Engineer: Which surface of the target does this minibinder cover?

Analyst: It covers the helices near the N-terminus, a strand near the C-terminus and neighbouring loops of 5-formyltetrahydrofolate cyclo-ligase from a Clostridiaceae bacterium. All structures and outcomes here are computed, with a predicted interface deciding each verdict in place of an assay.

Engineer: The target sequence is: MDKSELRKEISAKRELLDETIVKSTSGTIVTTLQSLSDLKNAKAILSYMPKGNEVDIKPLNQWILDQGKILCLPRVISQTEMEVRVITNVNIGLKKSSYGIFEPTDSHELIDIGNIDLILVPGVAFDEAGNRMGHGKGYYDRFLARCKDSTTFIGIVYSFQVFDTILSDQYDVKMDRIITEKYTIESNRK

The starting binder is: MRIRRTYRRGGRIITEIEDEDLELADLYFAAVDAIVTHGLSRRERRRLFQRYNRARRRILRRRARR

What happens with binder Ile13 to Val plus Val36 to Ala?

Analyst: The modelled interaction gets weaker. On the binder's second strand, Val13 keeps the backbone hydrogen bond to target Glu186. On its first helix, Ala36 still meets target Lys13 but loses Glu9 and Ala12. That lost packing may be the cost, though neither mutation is tried alone.

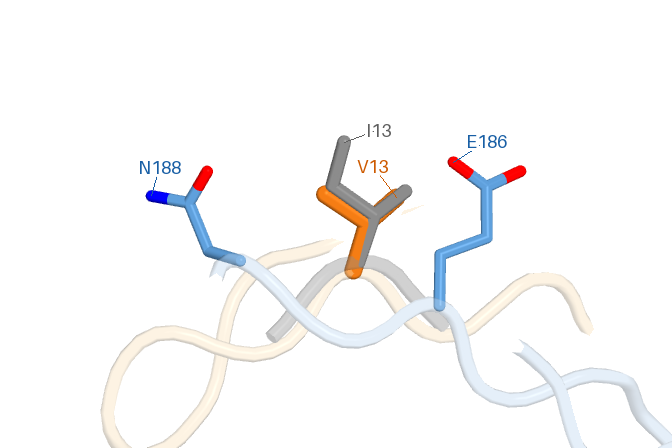
Ile13 to Val near target Glu186 and Asn188, with the old side chain gray, the new one orange and target residues blue. These views use one predicted model apiece and draw its polar contacts as dashes; the text follows the consensus of the predictions, so the two can differ.

Engineer: And binder Tyr28 to Thr, in the first helix?

Analyst: It is predicted to be neutral. The tyrosine hydrogen-bonds to the backbone of target Leu16 and lies against Leu17, Asp18 and Ile21, while threonine keeps only Ile21. The contacts don't explain why so much can go without a penalty.

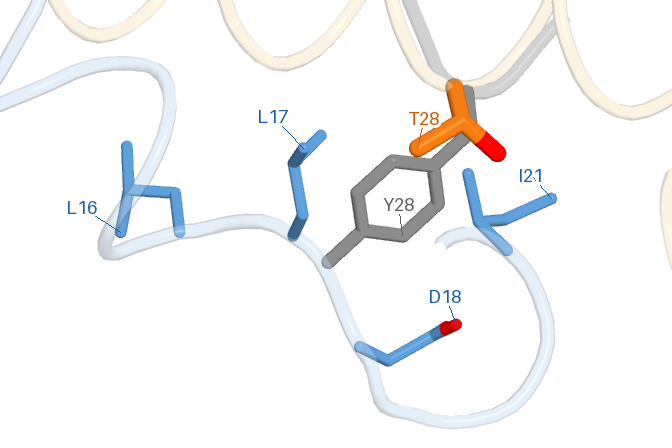
Tyr28 to Thr beside target Leu16, Leu17, Asp18 and Ile21.

Engineer: What about Arg8 to Ile with Tyr52 to His?

Analyst: The modelled interaction stays about the same, so the starting design remains the running best. Binder Arg8, on the first strand, only grazes target Asn188, and Tyr52, on the second helix, only grazes target Ile21. Neither replacement makes a lasting contact, but there seems little to lose.

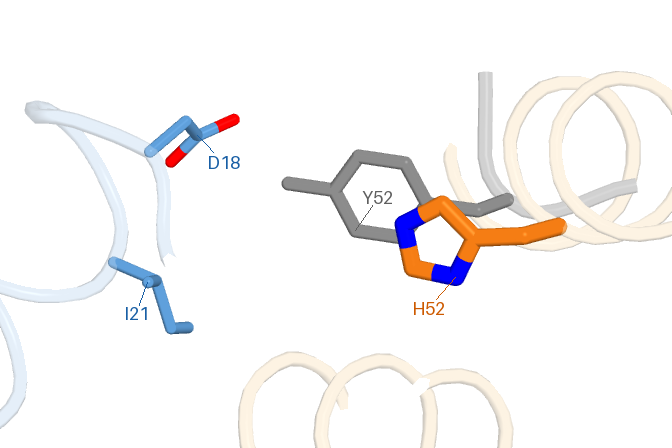
Tyr52 to His near target Asp18 and Ile21.

Engineer: How does binder Val32 to Ala fare?

Analyst: It underperforms in silico. From the first helix, valine rests against target Lys13 and Leu16, whereas alanine reaches only Leu16. The branched side chain probably helps by covering the nonpolar stem of the lysine.

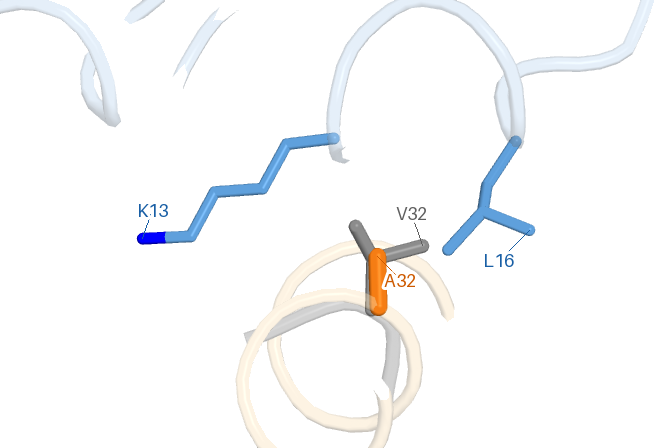
Val32 to Ala beside target Lys13 and Leu16.

Engineer: And Phe29 to His, on the same helix?

Analyst: This candidate is less likely to bind, by the model. Phenylalanine nestles among target Leu17, Ile21, Thr25, Tyr158, Phe160 and Glu181, and histidine retains only Ile21. A smaller, more polar ring seems a poor match for this largely hydrophobic pocket.

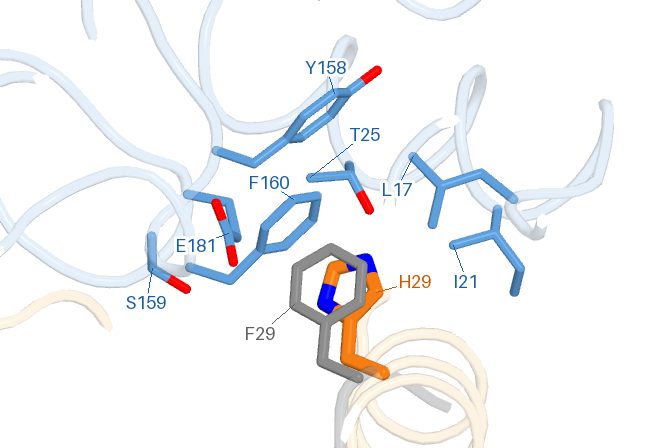
Phe29 to His among target Leu17, Ile21, Thr25, Tyr158, Ser159, Phe160 and Glu181.

Engineer: What does binder Asp33 to Ser do?

Analyst: The modelled interaction gets stronger, and this becomes the running best. The aspartate, in the first helix, forms a salt bridge with target Lys13 but sits near the like charge of Glu9. Serine merely brushes Lys13 and Phe160. Shedding a charge at this spot may be worth more than the bridge. Binder Tyr28 also gains a hydrogen bond to the backbone of target Asp18.

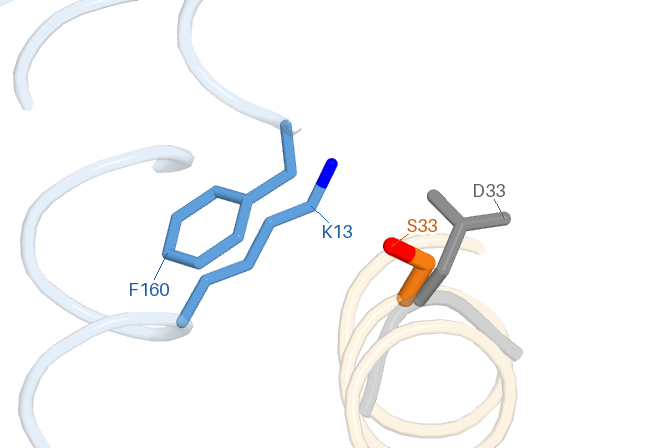
Asp33 to Ser near target Lys13 and Phe160.

Engineer: With Ser33 in place, what about Tyr52 to Leu?

Analyst: That is predicted to be deleterious. The faint contact with target Ile21 goes, and binder Tyr28 loses its hydrogen bonds to the backbone of target Leu16 and Asp18. Perhaps a ring at 52, which histidine also supplies, supports the first helix. That is uncertain, since Thr28 lacks such bonds without penalty.

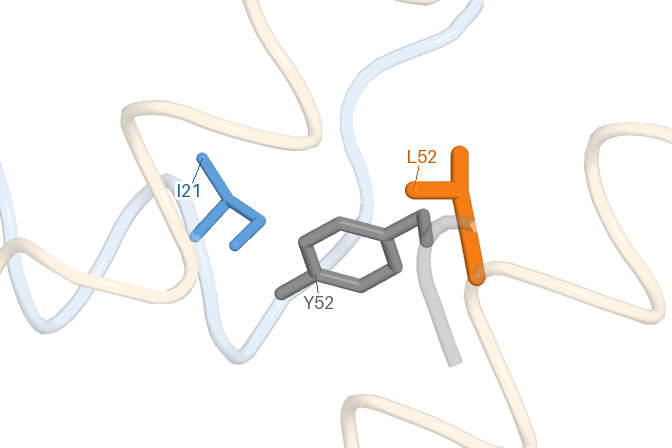
Tyr52 to Leu near target Ile21.

Engineer: And binder Ile35 to Met?

Analyst: The modelled interaction gets much weaker. Isoleucine, in the first helix, sits against target Leu16, which methionine hardly reaches. A rigid, branched shape may fit there better than a flexible chain, although the drop is large for so small a change in contacts.

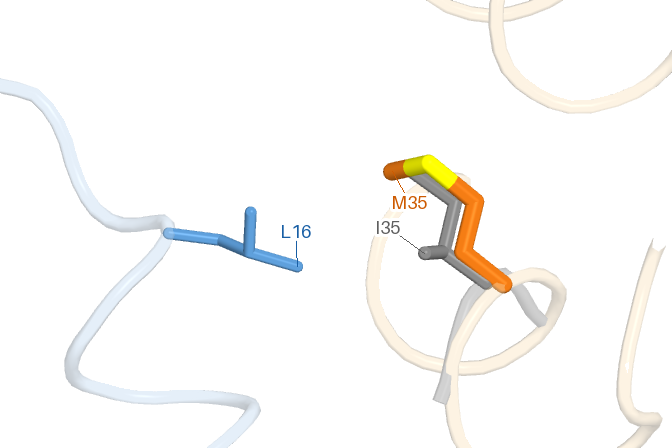
Ile35 to Met beside target Leu16.

Engineer: What about Glu16 to Lys, on the binder's second strand?

Analyst: It underperforms the running best in silico. Both side chains only skim target Lys182 and Tyr183, so a positive charge near Lys182 may be unwelcome. Elsewhere, binder Asp19 loses its hydrogen bond to target Thr28, while binder Arg4 gains one to target Ser35.

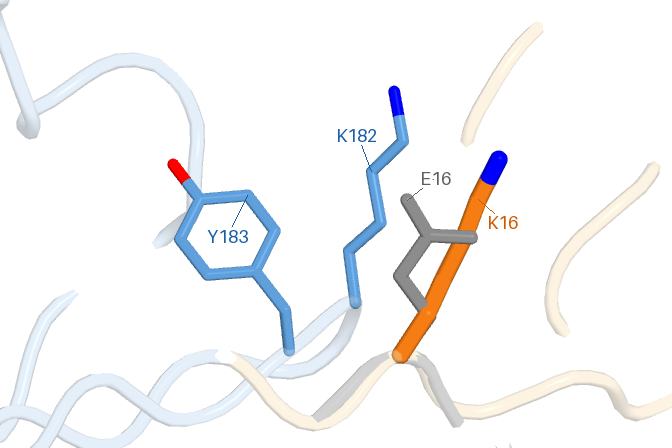
Glu16 to Lys near target Lys182 and Tyr183.

Engineer: How about binder Tyr28 to Gln together with Ser33 to Pro?

Analyst: The pair is far less likely to bind, by the model. The binder can't be placed reliably, so there are no new contacts to compare with those of Tyr28 around target Leu16 to Ile21. Proline lacks the backbone NH that a helix needs and may distort this one, but the mutations aren't separated.

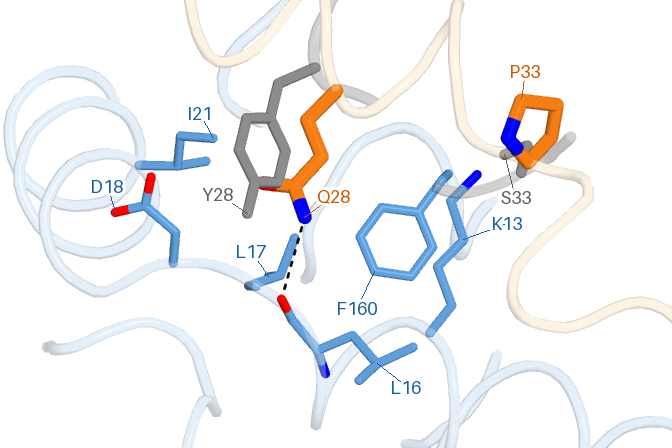
Tyr28 to Gln and Ser33 to Pro, with target Lys13, Leu16, Leu17, Asp18, Ile21 and Phe160.

Engineer: And binder Asp21 to Glu with Phe29 to Val?

Analyst: Together they are predicted to be deleterious. At the start of the first helix, either acid just grazes target Ser24. Val29 makes only faint contact with target Leu17, Ile21 and Phe160, and binder Ile35 slips off target Leu16. An underfilled pocket is the likelier cause, though Glu21 may contribute.

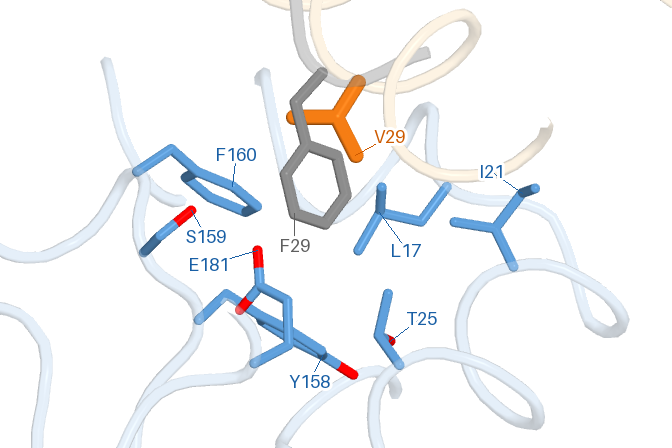
Phe29 to Val among target Leu17, Ile21, Thr25, Tyr158, Ser159, Phe160 and Glu181.

Engineer: What of Leu24 to Met plus Thr37 to Glu, both in the binder's first helix?

Analyst: This candidate outperforms in silico and becomes the running best. Met24, like the leucine, scarcely meets target Ile21. Thr37 only brushes target Glu9, whereas Glu37 lies against Lys13 and forms a salt bridge with it. Glu37 is also near Glu9, as Asp33 is in the starting design, so an acid's exact placement may matter. The bridge is a plausible source of the gain, but Met24 could share the credit.

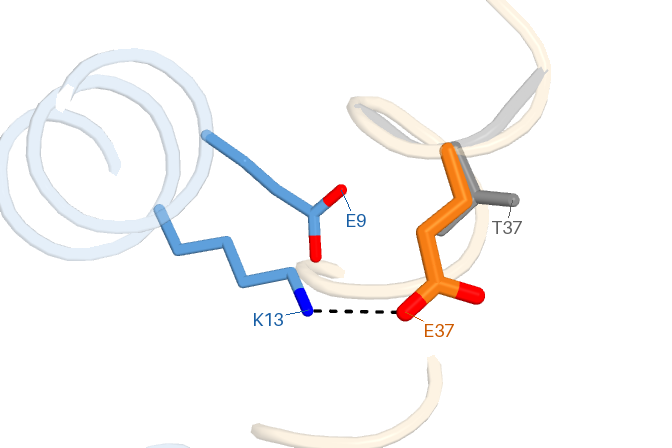
Thr37 to Glu beside target Glu9 and Lys13.

Engineer: On that design, what about Phe29 to Met with His38 to Arg?

Analyst: The modelled interaction gets weaker. Methionine keeps most of the pocket, gaining target Ile21 and losing Glu181, while neither residue at binder position 38 holds a contact. Binder Asp26 also loses its salt bridge to target Lys182. A flexible chain may brace the helix less well than a flat ring, though Arg38 can't be excluded.

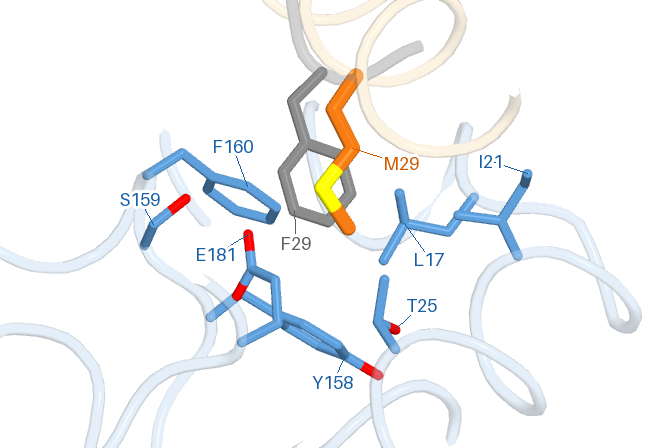
Phe29 to Met among target Leu17, Ile21, Thr25, Tyr158, Ser159, Phe160 and Glu181.

Engineer: And binder Asp26 to Arg?

Analyst: It is predicted to be strongly deleterious. The aspartate, in the first helix, pairs with target Lys182, while arginine only skims Glu181 and Lys182. Binder Leu22 also comes away from that lysine. The reversal probably trades attraction for repulsion.

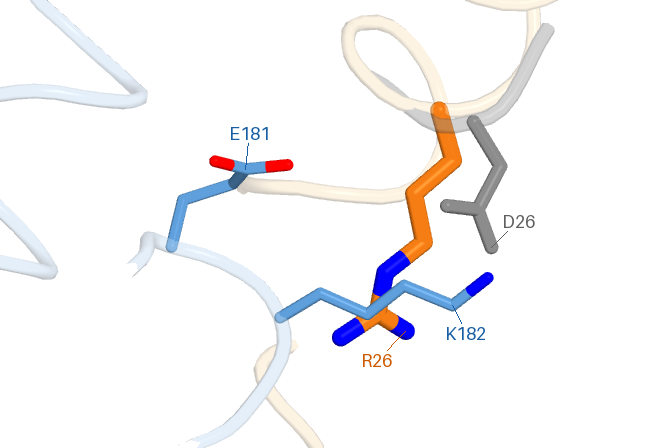
Asp26 to Arg near target Glu181 and Lys182.

Engineer: What about binder Glu16 to Gln with Asp26 to Asn?

Analyst: The pair underperforms in silico. Gln16 stays at the fringe of target Lys182 and Tyr183, and Asn26 loses the salt bridge to Lys182. Amides keep roughly the shape of the acids, which suggests that negative charge matters here, without showing how much each position contributes.

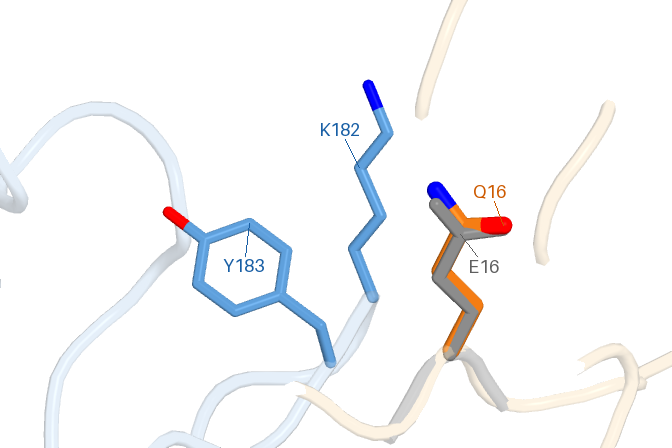
Glu16 to Gln near target Lys182 and Tyr183.

Engineer: Which design comes out best overall?

Analyst: The one carrying Asp33 to Ser, Leu24 to Met and Thr37 to Glu. Its predicted interface is confident, and it far outperforms the start in silico.

Its sequence is: MRIRRTYRRGGRIITEIEDEDLEMADLYFAAVSAIVEHGLSRRERRRLFQRYNRARRRILRRRARR

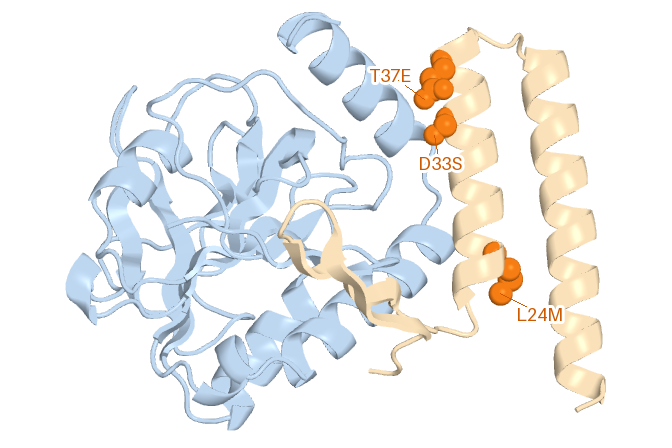
The final complex, with the target pale blue, the binder pale orange and side chains that differ from the start as orange spheres.

Engineer: So what does this target want from a binder?

Analyst: The predictions favor a strand and a helix working together. Binder Ile13, Thr15 and Ile17 pair by their backbones with target Glu186, Thr184 and Lys182, while binder Arg9 and Arg12 engage target Glu128, though the need for these contacts goes untested.

On the binder's helix, they favor phenylalanine at 29 for the pocket by target Tyr158 and Phe160, and branched hydrophobic residues at 32, 35 and probably 36 against the target's Glu9 to Leu16 stretch. They also favor aspartate at 26 for target Lys182, serine over aspartate at 33, and probably glutamate at 37 for target Lys13. Binder position 28 tolerates threonine, and 52 seems to prefer a ring. The changes to avoid are positive charge at 16 or 26, smaller or more flexible side chains at the hydrophobic positions, and probably proline within the helix.